# An antibody Fv against a UTRA domain-containing protein

The starting design is an antibody Fv that sits across the strands and loops of a UTRA domain-containing protein from Bacillales. All structures and binding outcomes here are computed predictions, and none has been measured.

Target: MRLLKLLQIYEVDGITPKHRSERFDFDEIQGQTFREMNPTEVGSPMILSGIHRYIPFKTTRVQAIDQDGLDFRVLTRNTIYHFEVYTDRKAT

Starting design: VH: EVTLKESGPALVKPTQTLTLTCTFSGFSVSSTGVSGGWIRQPPGKALEWLANIYFGNLALYNPSLKNRLTISKDTSKNQVVLTMTNMDPVDTATYYCARPADGNRIVWGQGTMVTVSS VL: DIQMTQSPSSLSASVGDRVTITCLASEDIDDGLAWYQQKPGKAPKLLIYAASNLASGVPSRFSGSGSGTDYTLTISSLQPEDFATYYCQQRYSATSTFGGGTKVEIK

The two are predicted to dock like this:
Amino acid sequence: MRLLKLLQIYEVDGITPKHRSERFDFDEIQGQTFREMNPTEVGSPMILSGIHRYIPFKTTRVQAIDQDGLDFRVLTRNTIYHFEVYTDRKAT
Amino acid sequence: EVTLKESGPALVKPTQTLTLTCTFSGFSVSSTGVSGGWIRQPPGKALEWLANIYFGNLALYNPSLKNRLTISKDTSKNQVVLTMTNMDPVDTATYYCARPADGNRIVWGQGTMVTVSS
Amino acid sequence: DIQMTQSPSSLSASVGDRVTITCLASEDIDDGLAWYQQKPGKAPKLLIYAASNLASGVPSRFSGSGSGTDYTLTISSLQPEDFATYYCQQRYSATSTFGGGTKVEIK
């Protein structure tokens, strides 16, 4: 299982930072590091667990994914998540 | 400051594959999240979104057309490319490329009319 | 997929009239709505973004209002150059959709 640091959350335009929706406050999870609890796949939600805070986080269904080196981007129904991927072995 | 120009054939025969190219001029540092998208409009009818490609190769398609559409980009030429297979006379439309700028604005190309007929 | 129902499909009005156009979303789109003006043979022009914000260079006679599923474009005093077709677009979901359009004809 890999670790994902949530660098930025965007509206579906891919450039406007997303801070809050009627259902969720994205500022509470931005900058946090999560353990990827299942493989991220199109058609399923991401299931994430915060490593420094007990923050369970489940996205809506994944519609598209892209990984370019350590940059990992996930498009869900109405949100784009930009993660940085790193290994757990150097975690403190 | 960012401008877009569509290019491609004006006439396509039924069953052929359409390839459209959107060429970008000018850049904004605020536009890093989206590379471009395509919208079409049949004559006298409503606008229809076709596809977007985002930073990297993150692509999304209109579900009703997704088995016919491919969107890609050529970063060396600053282009976004749309391919649409199995063209039919009902696909006759003006095809626009568009791109968000600064997160709250949309820059549109002038559009290119594509007629599908025998 | 979010359906946008735009009404009326057309209207005729005189210069100086107040004109309203509505869009109903099939679900809450959280102000993720844009309004466009399109004249024949031209690309759409953005008027309003995020339901109520006036785009740069757009006259103040245009305004947007509404929330949730119900949104309205208002032209407070119709001018001859406002002859056009108007579209709403939901930008809440990545699978964006447009309303059917409203053709505004000047008497």

Numbering is sequential along each chain. Antibody residues are marked heavy or light, and the rest are the target's.

CDR-H2 covers the strands around Ala64, Arg73, Leu75 and Ile80. Heavy Val34 and heavy Pro100 rest on Asp13 in one target loop. At another, light Glu27 forms a salt bridge with Arg77, and CDR-L3 adds hydrogen bonds.

## The strand face and its flanking loops

The first variant has tryptophan in place of heavy Phe55, which lies against Arg73, and isoleucine in place of heavy Leu58, which touches Ala64, Ile65, Asp66, Arg73 and Leu75. For this pair, the model expects binding to fall. No reliable pose emerges, though a larger ring or an earlier side-chain branch may fit the strands poorly.

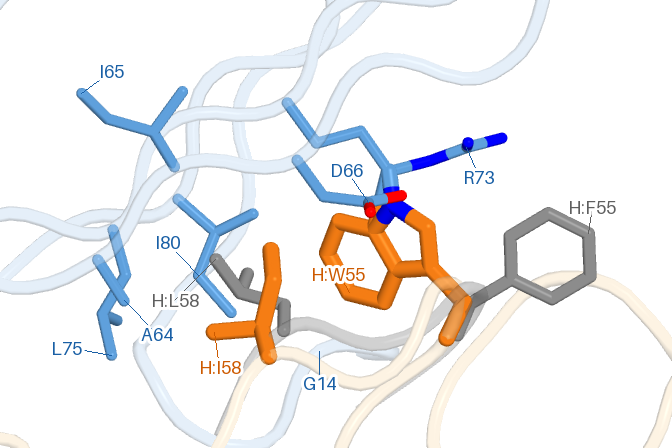
Heavy Trp55 and heavy Ile58 near Ala64, Arg73 and Leu75, with old side chains gray, new ones orange and target residues blue. Here and below, any dashes link polar atoms that lie close in one sampled model; only those that persist from model to model count as bonds in the text.

Arginine in place of light Tyr92, which hydrogen-bonds to Asn78, comes with lysine in place of light Ser93, which grazes Val12 and Arg77. By the model's reckoning, this variant is a weaker binder than the starting design. Its placement is uncertain, but Arg77 could repel the added positive charges.

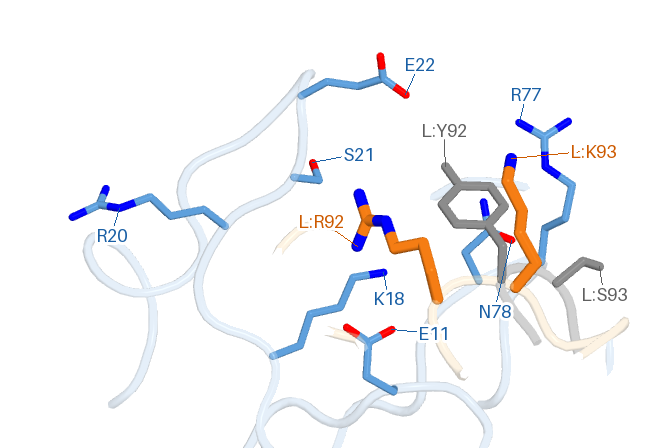
Light Arg92 and light Lys93, shown with Glu11, Arg77 and Asn78.

## Around Asp13 and Ile15

Tyrosine goes in place of heavy Gly33, which brushes Gly14 and Ile15, and phenylalanine in place of heavy Pro100, which rests on Asp13. Predicted binding is weaker than that of the starting design. With no dependable pose, contacts cannot say which ring is responsible.

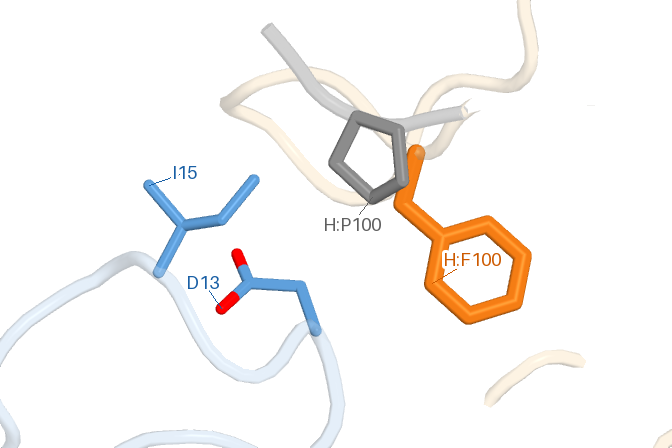
Phenylalanine in place of heavy Pro100, with Asp13 and Ile15.

Lysine in place of heavy Pro100, beside Asp13, is paired with leucine in place of heavy Gly103, which has no lasting contact. For these mutations, the model expects binding to drop. Lysine could in principle pair with aspartate, but no trustworthy pose shows it doing so.

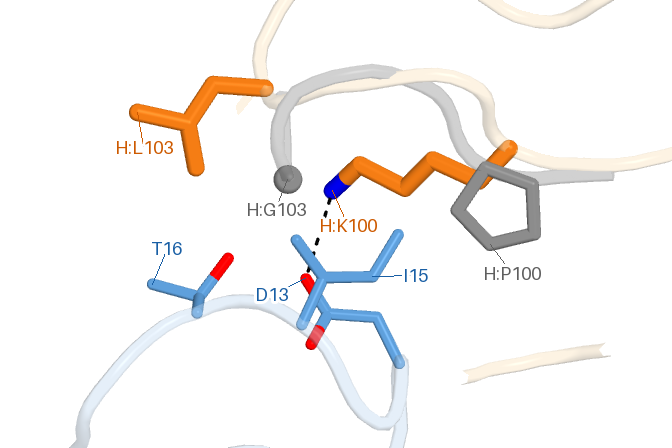
Heavy Lys100 and heavy Leu103, with Asp13, Ile15 and Thr16.

## The contact with Asn78

Leucine in place of light Tyr92, the partner of Asn78, accompanies tyrosine in place of heavy Ala59, which skims Ala64. The model reckons this variant a weaker binder than the starting design and cannot place it reliably. Leucine's side chain cannot form a hydrogen bond, which may contribute.

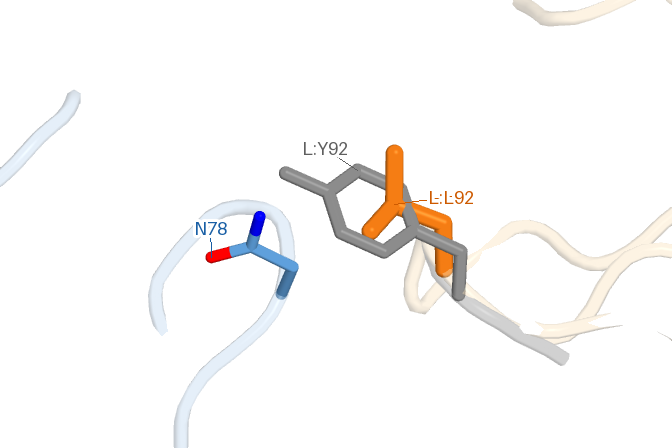
Leucine in place of light Tyr92 beside Asn78, with the variant laid onto the earlier pose.

Leucine in place of light Tyr92 returns, now with valine in place of heavy Ser30, a faint contact of Ile15. Computed binding is again weaker than that of the starting design, and the pose is unresolved. Every replacement of light Tyr92 has fared worse, suggesting that the tyrosine matters, although none is tested alone.

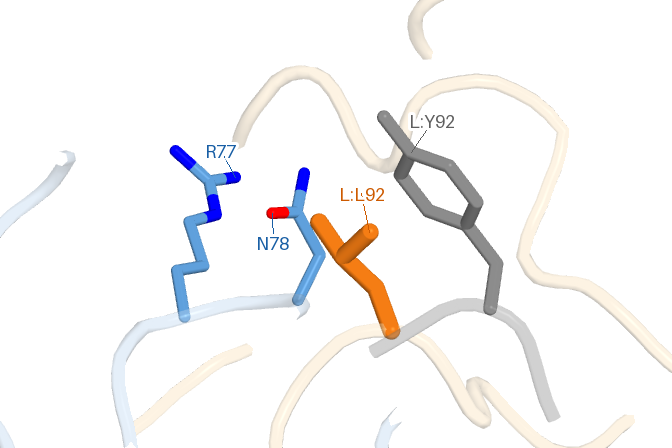
Leucine in place of light Tyr92, with Arg77 and Asn78.

## The Gln63 edge and CDR-H3

Tyrosine goes in place of heavy Leu60, which leans on Gln63 and Leu75, and asparagine in place of heavy Gly103, which has no steady partner. For this combination, the model expects binding to fall, and it offers no clear pose. Both variants that replace heavy Gly103 lose ground, so CDR-H3 may need glycine's backbone freedom.

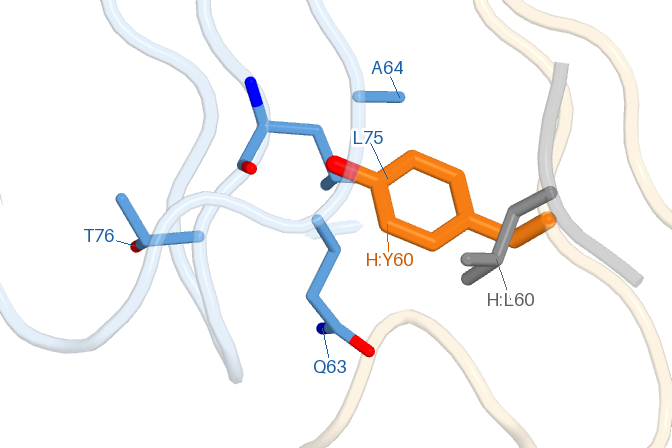
Tyrosine in place of heavy Leu60 near Gln63, Ala64 and Leu75, with the variant laid onto the earlier pose.

Tyrosine in place of heavy Asp102, which grazes Ile15, joins isoleucine in place of light Asp28, which makes no consistent contact. By the model's reckoning, this variant binds about as well as the starting design, which is retained. Heavy Ser35 gains a hydrogen bond to the Asp13 backbone, but neither new side chain engages the target further. Both positions seem peripheral.

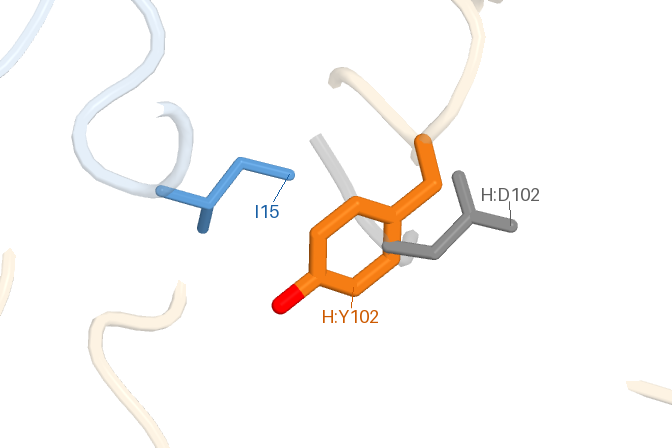
Tyrosine in place of heavy Asp102, beside Ile15.

Tyrosine in place of heavy Pro100, against Asp13, comes with lysine in place of light Gly32, which lacks a stable contact. Predicted binding is far stronger than that of the starting design, and both mutations are carried forward. The tyrosine lies on Asp13, the lysine just reaches Glu11, and heavy Tyr54 now presses on Val12. A broad ring with a polar tip and a nearby positive charge may suit this acidic loop, but these modest contacts neither fully explain the gain nor apportion it.

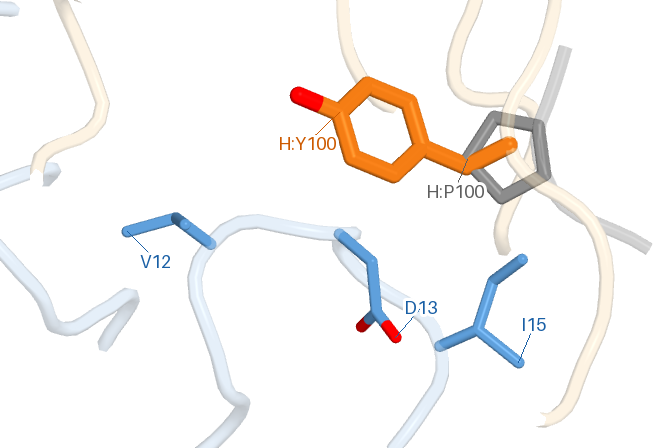
Tyrosine in place of heavy Pro100, with Val12, Asp13 and Ile15.

## The surface around Leu75

Glutamate goes in place of heavy Leu58, now nestled among Ala64, Ile65, Asp66, Arg73, Leu75 and Ile80, and glutamine in place of light Thr95, which brushes Gln63. The model expects binding to fall below that of the best design so far. The pose shifts: glutamate keeps only Ala64, glutamine finds no steady partner, and heavy Tyr54 loses its packing on Val12, Asp13 and Gly14. A charge probably sits poorly in this largely nonpolar site.

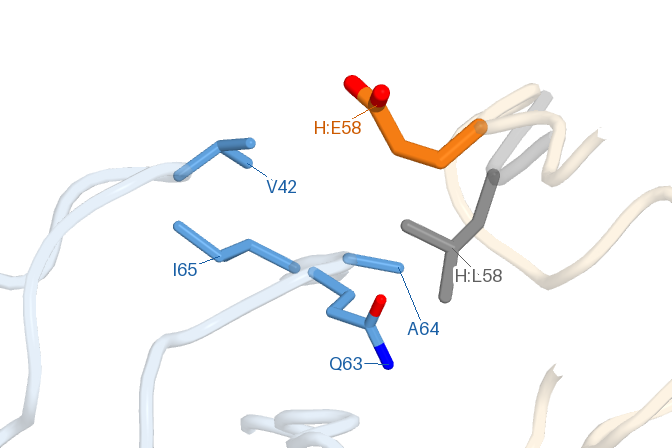
Glutamate in place of heavy Leu58 near Gln63, Ala64 and Ile65, with the old binder laid onto the new pose.

Arginine in place of light Lys32, at the fringe of Glu11, accompanies glutamate in place of light Ala94, which fits against Val12 and Leu75 and shares a backbone hydrogen bond with Arg77. The model reckons this variant a far weaker binder than the best design so far, and no credible pose remains. Since arginine preserves lysine's charge, the likelier cause is a larger, charged side chain crowding alanine's hydrophobic niche.

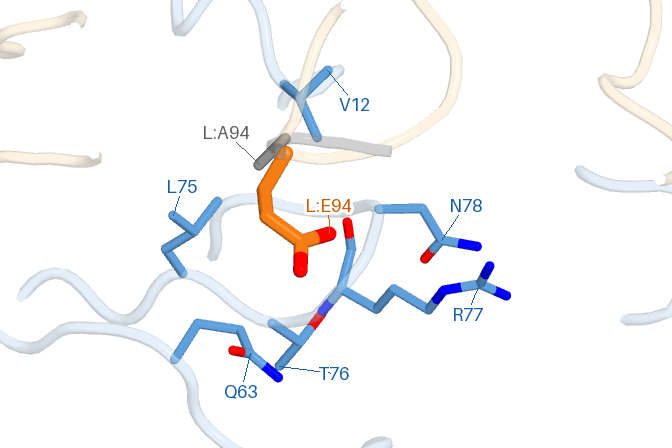
Glutamate in place of light Ala94, with Val12, Leu75 and Arg77.

Tyrosine in place of heavy Leu60, over Gln63 and Leu75, is now paired with glutamate in place of heavy Asp102, which skims Ile15. Modelled binding is stronger than that of the best design so far, and both mutations are kept. Tyrosine retains leucine's contacts, reaches Ala64 and hydrogen-bonds to Gln63. Glutamate remains marginal, while light Tyr92 loses its bond to Asn78 and heavy Phe55 its contact with Ile80. The new tyrosine plausibly drives the gain, and its earlier setback may reflect heavy Asn103 or the different background.

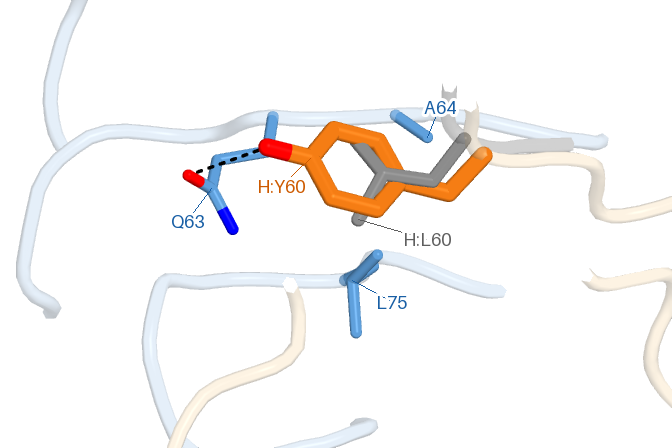
Tyrosine in place of heavy Leu60, with Gln63, Ala64 and Leu75.

## Around Asp68, Arg73 and Arg77

Aspartate goes in place of both heavy Gly56, which grazes Asp66 and Arg73, and light Ser93, which lightly touches Val12, Arg77 and Asn78. For this pair, the model expects binding to fall. Light Asp93 forms a salt bridge with Arg77, but heavy Asp56 sits close to Asp68, and heavy Asn57 loses its backbone hydrogen bond to Asp66. Repulsion between the acids probably outweighs the new bridge.

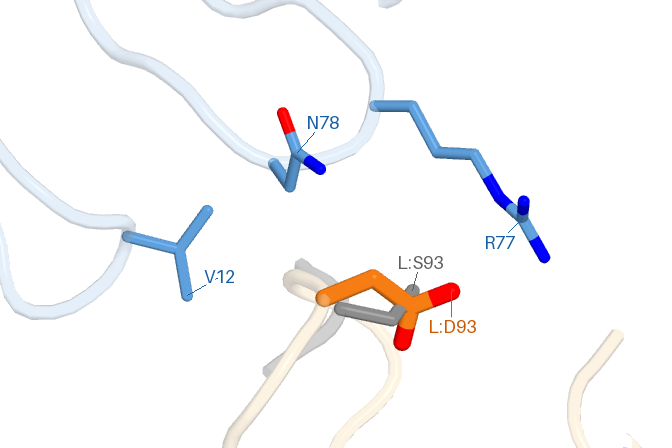
Aspartate in place of light Ser93, with Val12, Arg77 and Asn78.

Lysine goes in place of heavy Tyr54, which hydrogen-bonds to the Val12 backbone and covers Val12 through Gly14 and Ile80, and arginine in place of heavy Leu58 on the strands. By the model's reckoning, this variant binds far more weakly than the best design so far. The pose is different, with lysine against Asp66 and arginine beside the like-charged Arg73. Lost hydrophobic packing and repulsion may both contribute.

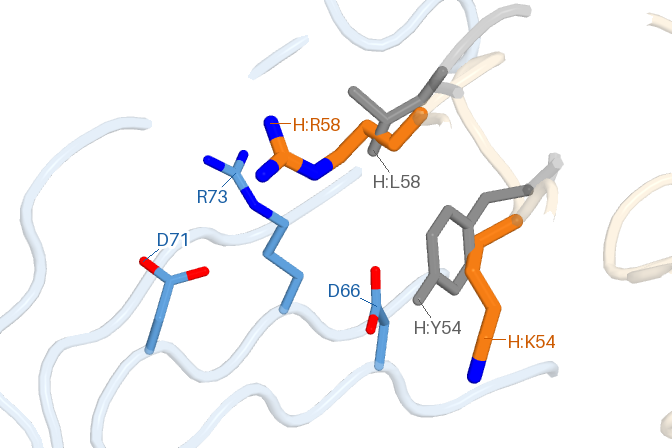
Heavy Lys54 and heavy Arg58 near Asp66, Asp71 and Arg73, with the old binder laid onto the new pose.

Alanine in place of heavy Gly56, bordering Asp66 and Arg73, joins glutamate in place of light Ser93, bordering Val12, Arg77 and Asn78. Predicted binding is stronger than that of the best design so far, and both mutations stay. Alanine rests on Asp68, glutamate lies along Arg77 in a salt bridge, and light Tyr92 regains its bond to Asn78, although heavy Ser35 loses its bond to Asp13. Either acid at light position 93 makes the bridge, so the difference from the double aspartate variant probably lies in the neutral side chain beside Asp68.

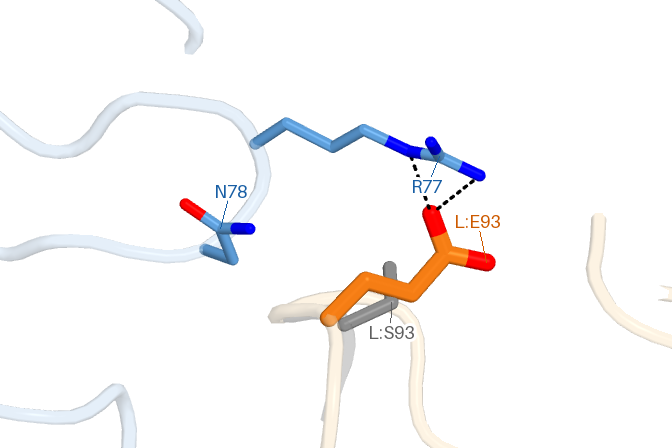
Glutamate in place of light Ser93, with Arg77 and Asn78.

## The whole interface

This variant is the best overall, with predicted binding far stronger than at the start. It carries heavy Ala56, heavy Tyr60, heavy Tyr100, heavy Glu102, light Lys32 and light Glu93.

Final design: VH: EVTLKESGPALVKPTQTLTLTCTFSGFSVSSTGVSGGWIRQPPGKALEWLANIYFANLAYYNPSLKNRLTISKDTSKNQVVLTMTNMDPVDTATYYCARYAEGNRIVWGQGTMVTVSS VL: DIQMTQSPSSLSASVGDRVTITCLASEDIDDKLAWYQQKPGKAPKLLIYAASNLASGVPSRFSGSGSGTDYTLTISSLQPEDFATYYCQQRYEATSTFGGGTKVEIK

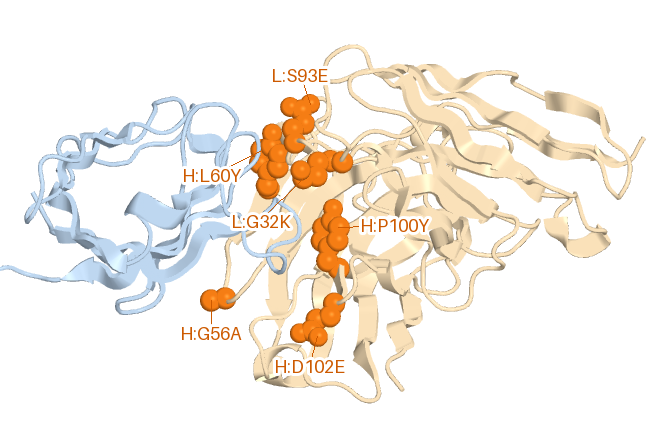
The final complex, with the target pale blue, the binder pale orange and side chains that differ from the start as orange spheres.

The predictions favor an uncharged CDR-H2 surface: aromatic rings at heavy 54 and 55 spanning Gly14 and Ile80, leucine at heavy 58 on the strands, and tyrosine at heavy 60 to pack and bond with Gln63. At the acidic loop, they favor heavy Tyr100 together with light Lys32. Around Arg77, they favor acids at light 27 and 93, tyrosine at light 92 for Asn78, and a small nonpolar residue at light 94.

They disfavor charges at heavy 54, heavy 58 and light 94, positive charges beside Arg77, and possibly the loss of heavy Gly103. Facing Asp68, heavy 56 appears best small and neutral. Because every mutation came with a partner, each of these preferences remains an inference.